Designing a nanobody against RsfS

The target is the ribosomal silencing factor RsfS from a Lentisphaerota bacterium.

Target sequence: MRLWNPRRFAAGNPAGRKGATIKPAVLLKKMRAALADRKAEDMLAFDVRRVSDITDYVLLASAGSTPHLRALTEEMERVLEEQGVRQYRISGEPSTGWVVVDCLDVVAHLMLEDKRKYYALEELWERAPRVR

Starting nanobody, numbered sequentially rather than by an antibody scheme: QVQLAETGGGLVQPGGARTLSCAASESISSIDIMGWYRQAPGKPRELVAEIFNNGRKNYGDSLKGRFTISRDNAANTVNLQMNNLAPEDTALYYCNALRFRGALLDSYWGQGTQVTVSS

The predicted pose of the binder on its target:
Amino acid sequence: MRLWNPRRFAAGNPAGRKGATIKPAVLLKKMRAALADRKAEDMLAFDVRRVSDITDYVLLASAGSTPHLRALTEEMERVLEEQGVRQYRISGEPSTGWVVVDCLDVVAHLMLEDKRKYYALEELWERAPRVR
Amino acid sequence: QVQLAETGGGLVQPGGARTLSCAASESISSIDIMGWYRQAPGKPRELVAEIFNNGRKNYGDSLKGRFTISRDNAANTVNLQMNNLAPEDTALYYCNALRFRGALLDSYWGQGTQVTVSS
């Protein structure tokens, strides 16, 4: 049983009917594939539906440099737009070394290696199933 | 929601020193990473210095040794001490705050303060 995510009820989703919305697991798979094609490192994905009321999946990926992080961020924007995902937000920016792509059902953390190691975000979800 | 206010910019002579201060509208202890960035005309914004909530510091590659970041808990500010300034340090200096919230990240920027190093 997944937790209720109230962020999906935000007003202003006139075209986002059930039938047009990509399934979260499929979106996750496309995002992971795109990051892998761009050589993202240390990728992990978690099914957090039983432990989070914020999102269904968390995706972690590391970048080796600020330009690499920028490229990963741009690739995430491209994938989301290609899939017709209109409700997403990007927080942070490549110059800060920590970018979050929040597309409601999937939240991706793209981080420079040093920040990835310092925060060890995978420990927050160590009890959640990994997504293969 | 977190407001940041930079002060301390202005005109400075080469070789001079200056301290920038970033005041936060919330306790800086509630912010995971605070940092100073700069952007010169025609260049991308770059990291100058950052300080983590545990006191760890990182500096931009070309700035090590001349600049020091610190917290002032009494003033609720994060400060950048700049020494031996040169014309290439001329830029708009920004304060940034990053706060991790569960699976989400909040990022806040100040309006920037100009530092101009003139010959």

Every structure and binding outcome here comes from computation, not experiment.

What does N96->L/F100->W do to the starting nanobody, our reference for now?

Result: The pair is predicted to weaken binding. Binder L96 packs against target T96, while W100 trades target L121 and L124 for W4. The pose shifts, plausibly to fit the larger ring, and binder Y37 loses target S95 and T96.

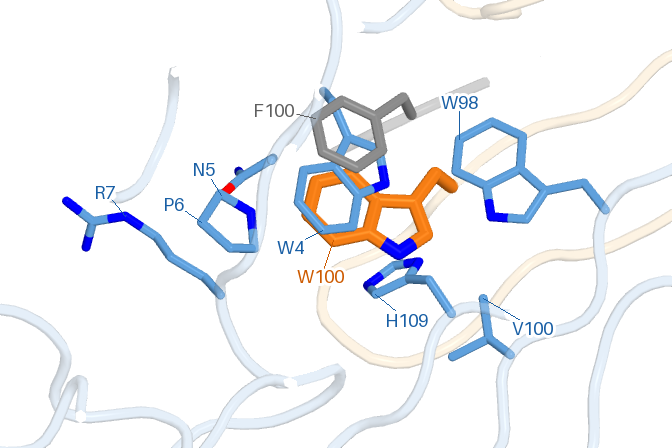
F100->W near target W4, W98 and H109, with the old side chain gray, the new one orange and target residues blue. Only one of the repeated predictions is pictured each time, with dashes for its possible hydrogen bonds; some don't hold up in repeat predictions, and the text doesn't count them.

How does I33->P/N53->Q, in CDR1 and CDR2, fare?

Result: It is predicted to strengthen binding and becomes the reference. Binder P33 keeps target K115 but leaves Y119. Binder positions 53 and 54 lose their hydrogen bonds to target Y118, but D32 gains one, and binder L98 now meets target W98. These gains may outweigh the losses.

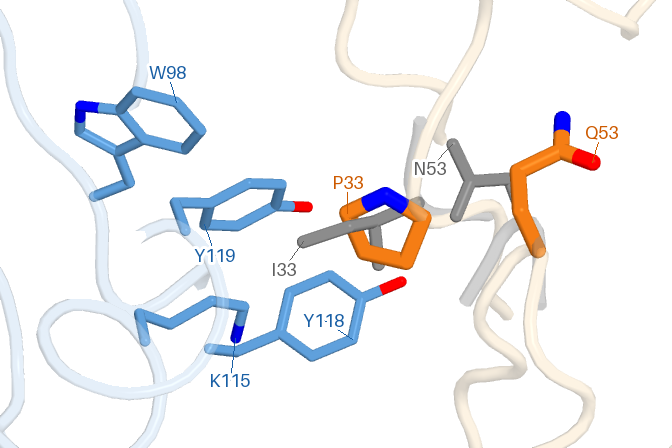
I33->P/N53->Q beside target K115, Y118 and Y119.

What if P33->I restores the isoleucine?

Result: The reversal is predicted to weaken binding. Binder I33 touches target Y119 instead of K115, and the contacts just gained by binder D32 and L98 disappear. Proline itself therefore helps, perhaps by constraining the CDR1 backbone.

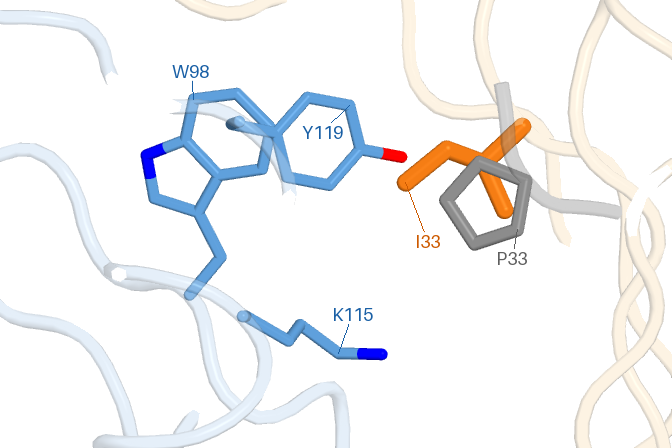
P33->I near target W98, K115 and Y119.

What about P33->V/L105->S?

Result: This variant is predicted to weaken binding greatly, and no reliable pose emerges. Serine is too small and polar to copy binder L105's packing against target W98 and V100, but losing the proline could also be responsible.

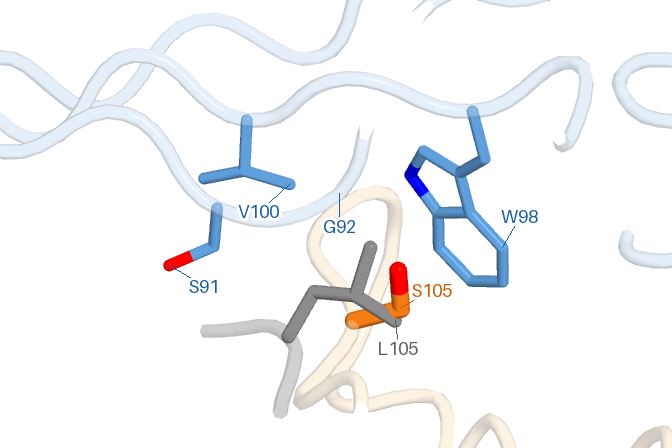
L105->S, overlaid on the reference pose, near target S91, W98 and V100.

How does P33->W do alone?

Result: Tryptophan is predicted to weaken binding sharply, leaving the pose uncertain. Like isoleucine, it lacks proline's backbone constraint, and its bulk may fit poorly beside target K115.

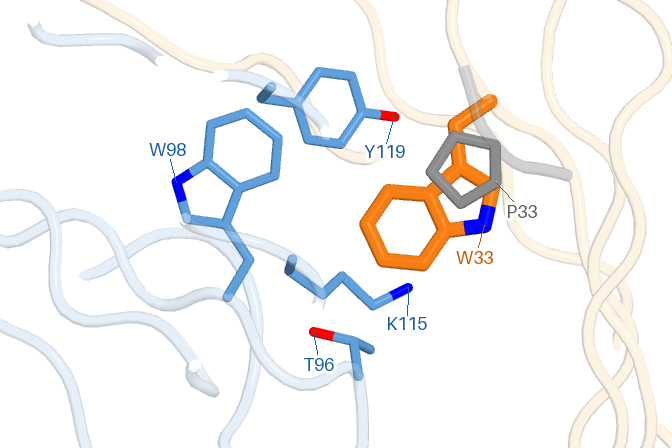
P33->W beside target W98, K115 and Y119.

What follows from E50->Y/F100->L, in CDR2 and CDR3?

Result: Together they are predicted to weaken binding substantially. Binder Y50 hydrogen-bonds to target D114 and K115, but a neutral side chain cannot keep the salt bridge to K115. Binder L100 retains only target W98, dropping H109, L121 and L124, and binder L105 loses its backbone hydrogen bond to target S91.

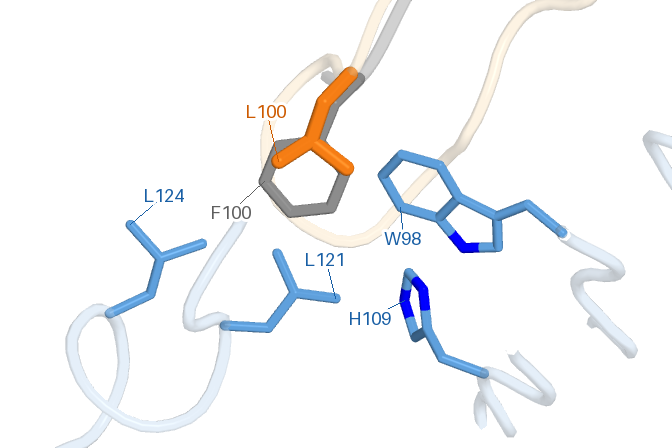
F100->L near target W98, H109, L121 and L124.

And L98->Q/F100->L, both in CDR3?

Result: This combination is predicted to strengthen binding, and both mutations join the reference. Binder Q98 only grazes target T96, W98 and K115, and L100 again packs only against target W98, so the contacts do not explain the gain. Leucine's acceptance here casts suspicion on E50->Y in the previous variant.

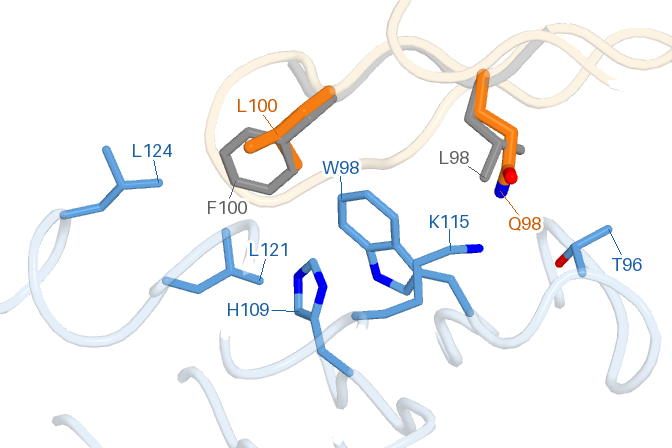
L98->Q/F100->L among target T96, W98, H109 and K115.

What does Q98->N/A103->Y bring to CDR3?

Result: It is predicted to weaken binding greatly. The shorter binder N98 makes no lasting contact. Binder Y103 adds hydrogen bonds to target S52, I54 and T55 and packs widely, while neighboring L104 loses target D102. More contacts evidently need not mean a better design.

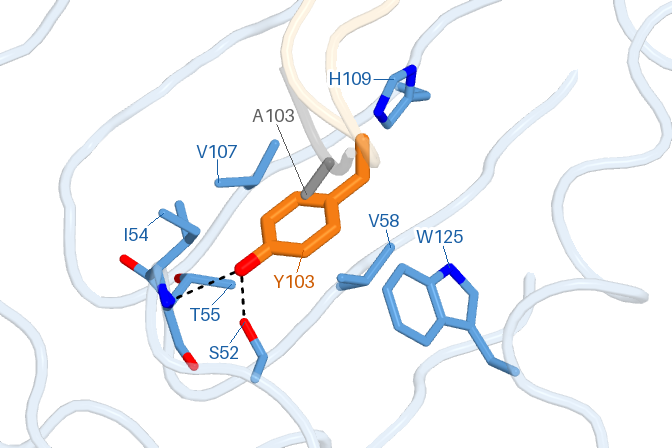
A103->Y among target S52, I54, T55, V107 and W125.

How about D32->M/Q98->W?

Result: The two are predicted to weaken binding markedly. Binder M32 gives up the aspartate's hydrogen bonds to target Y118 and Y119. The new tryptophan packs against target G92, T96 and W98, but binder L100 loses target W98 and F52 loses target K115. The large ring may displace its neighbors.

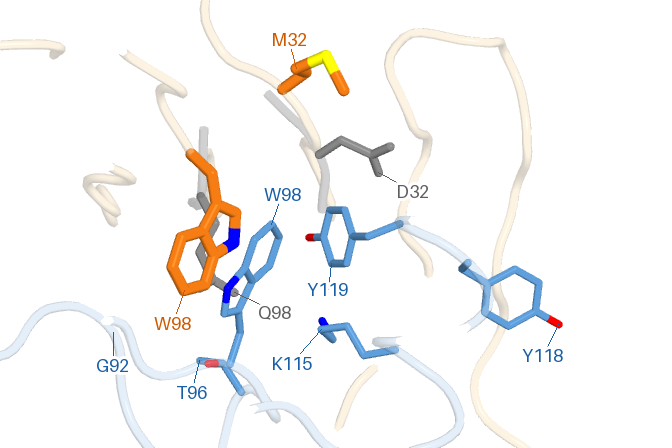
D32->M/Q98->W near target T96, W98, Y118 and Y119.

Where does R56->D/L105->F lead?

Result: This too is predicted to weaken binding greatly. Binder F105 keeps leucine's packing partners but loses the backbone hydrogen bond to target S91. Binder R56 only brushed target D114 and Y118, and D56 has no steady contact. Either the lost bond or a negative charge near target D114 might be the cost.

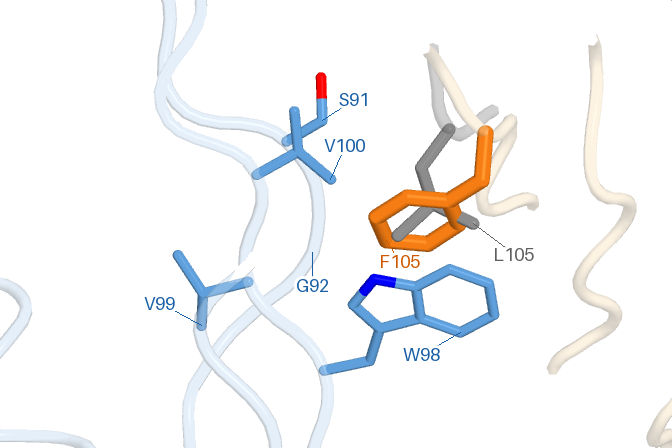
L105->F beside target S91, W98 and V100.

What happens with D32->F in CDR1?

Result: Phenylalanine is predicted to strengthen binding and enters the reference. Binder F32 only skims target W98 and Y119, abandoning the aspartate's hydrogen bonds. The pose shifts, so binder P33 packs against target W98 and both P33 and E50 against target K115. That closer fit may repay the lost bonds, including binder R45's salt bridge to target E93 and A103's hydrogen bond to target H109.

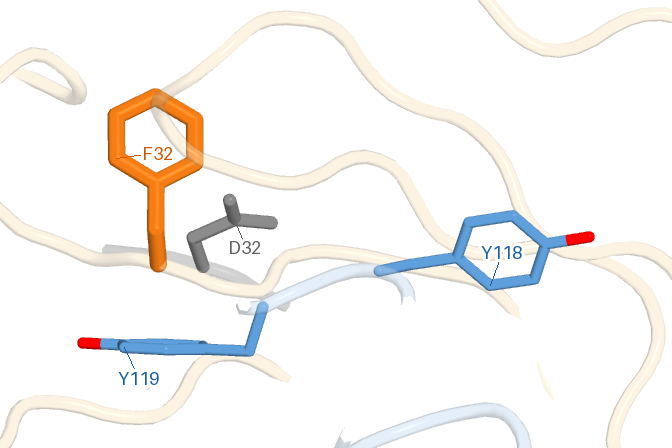
D32->F beside target Y118 and Y119.

What comes of L100->E/A103->R, two charges in CDR3?

Result: They are predicted to weaken binding severely, with no dependable pose. Binder L100 had rested against target W98 and H109, and A103 against target D102 and V107. Burying charges on this largely nonpolar surface is probably costly, even with an aspartate nearby.

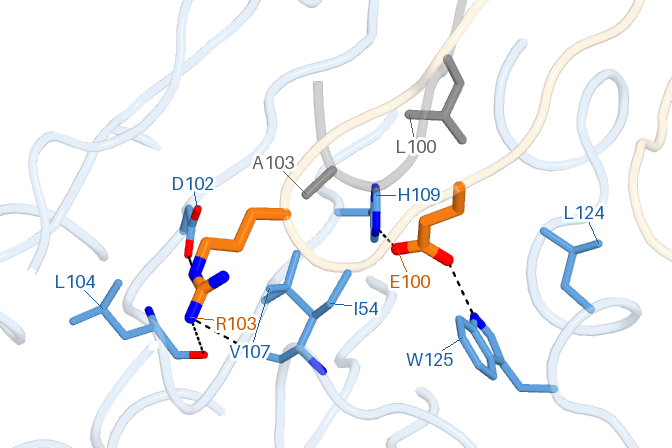
L100->E/A103->R near target D102, V107 and H109.

How does F32->S/L100->V compare?

Result: These smaller residues are predicted to weaken binding greatly, and the complex is no longer modelled convincingly. Valine may fall short of target W98 and H109, while serine may undo the fit that binder F32 brought.

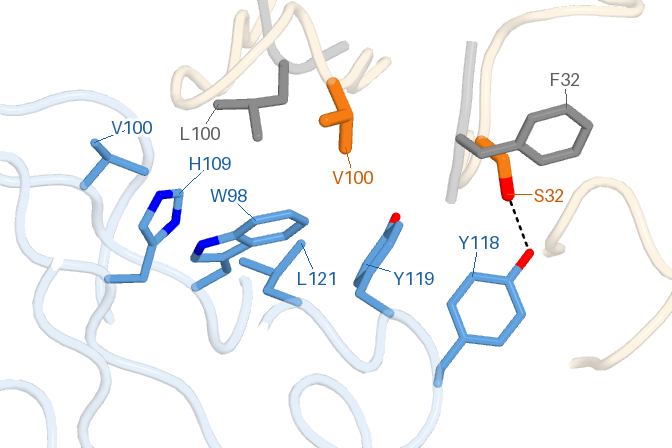
F32->S/L100->V near target W98, H109 and Y119.

And K57->L/L100->V?

Result: Again the variant is predicted to weaken binding sharply, without a trustworthy pose. Binder K57, in CDR2, had hardly touched target Y118. The valine shared with the previous variant is the likelier cause, though it is never tested alone.

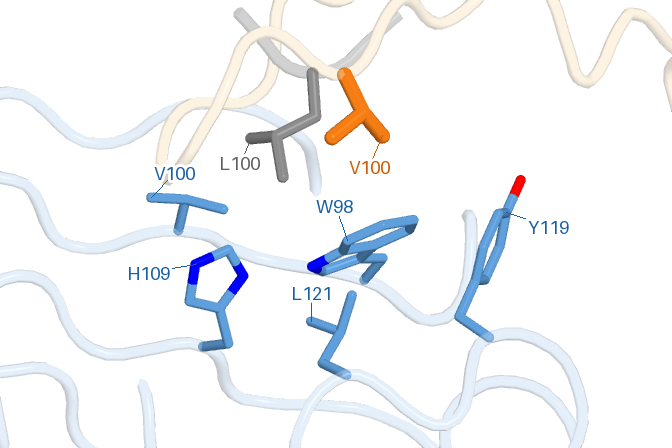
L100->V near target W98, V100 and H109.

What about Q98->Y/L105->W?

Result: The aromatic pair is predicted to weaken binding greatly, and no clear pose is found. In the current reference, binder Q98 hydrogen-bonds to target T96 and K115, and L105's backbone to target S91 and G92. Larger rings could disrupt either arrangement.

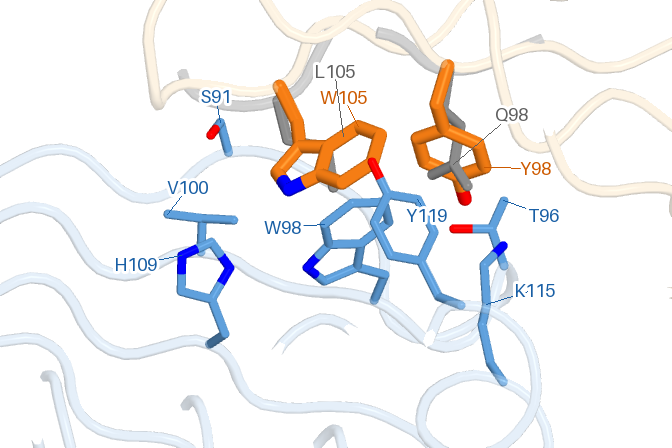
Q98->Y/L105->W, overlaid on the reference pose, near target S91, T96, W98 and K115.

What does E50->W/L105->T do?

Result: It is predicted to weaken binding drastically, again with no settled pose. Tryptophan cannot form binder E50's salt bridge to target K115, and threonine offers less nonpolar surface to target W98 and V100. Either loss might suffice.

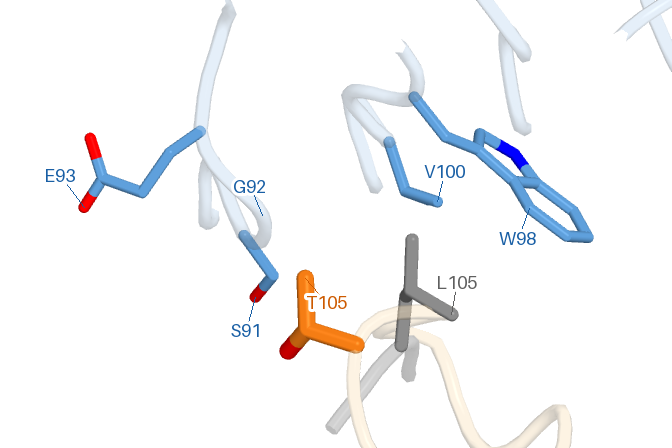
L105->T beside target S91, G92, W98 and V100.

What if L100->F brings back the starting residue?

Result: The reversion is predicted to weaken binding greatly, leaving no credible pose. Phenylalanine packed against target W98 and H109 in earlier designs, so the shifted pose may no longer have room for it there.

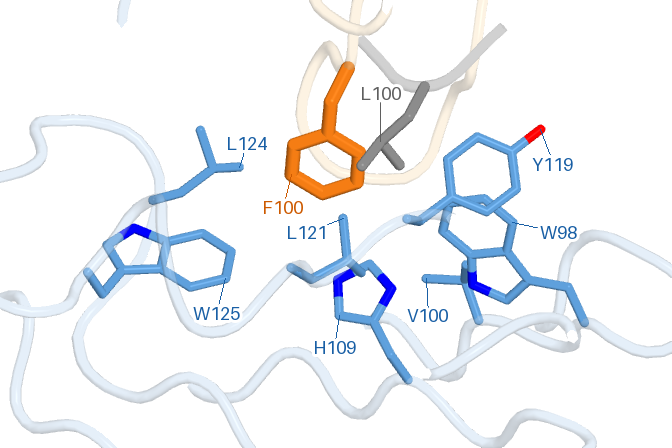
L100->F among target W98, H109, L121 and L124.

And if Q98->L does the same at binder position 98?

Result: Leucine is predicted to leave binding about the same, so the reference stays. Packing against target T96 and W98 replaces the hydrogen bonds to target T96 and K115, and binder Q53 gains a hydrogen bond to the backbone of target Y119. The exchange appears roughly even.

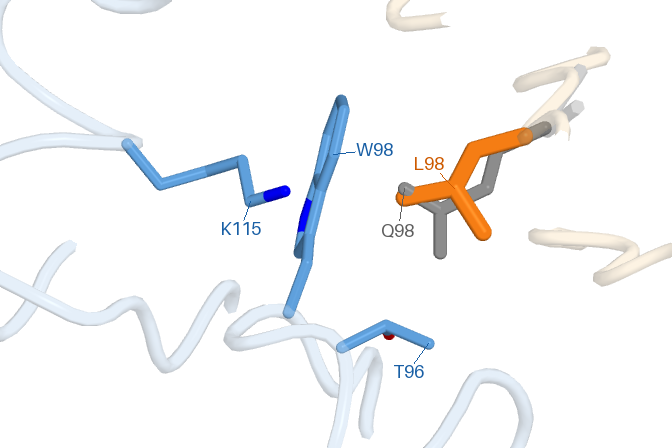
Q98->L beside target T96, W98 and K115.

The best design overall carries D32->F/I33->P/N53->Q/L98->Q/F100->L. It is predicted to bind far more strongly than the start, with a confidently modelled interface.

Final sequence: QVQLAETGGGLVQPGGARTLSCAASESISSIFPMGWYRQAPGKPRELVAEIFQNGRKNYGDSLKGRFTISRDNAANTVNLQMNNLAPEDTALYYCNAQRLRGALLDSYWGQGTQVTVSS

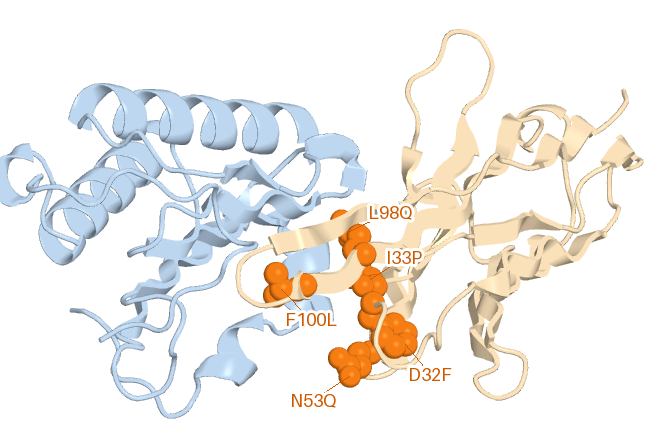
The final complex, with the target pale blue, the binder pale orange and the mutated side chains as orange spheres.

So what does this target want? The predictions favor medium-sized nonpolar side chains on the strand surface around target W98, V100 and H109. Binder L100 and L105 supply them, with L105's backbone bonding to target S91 and G92 and a small A103 beside target V107. Around target K115, Y118 and Y119, they favor proline at binder position 33, phenylalanine at 32 and a glutamate at 50 to pair with the lysine, while the untested F52 packs against all three. Near target T96, binder position 98 accepts glutamine or leucine, and framework Y37 and W109 add packing.

The predictions argue against replacing binder P33, or restoring phenylalanine at 100 in the final pose. They also disfavor losing the charge at binder position 50, aromatic rings at 98 or 105, small polar residues at 105, valine or glutamate at 100, and large residues at 103, although these warnings all rest on paired mutations.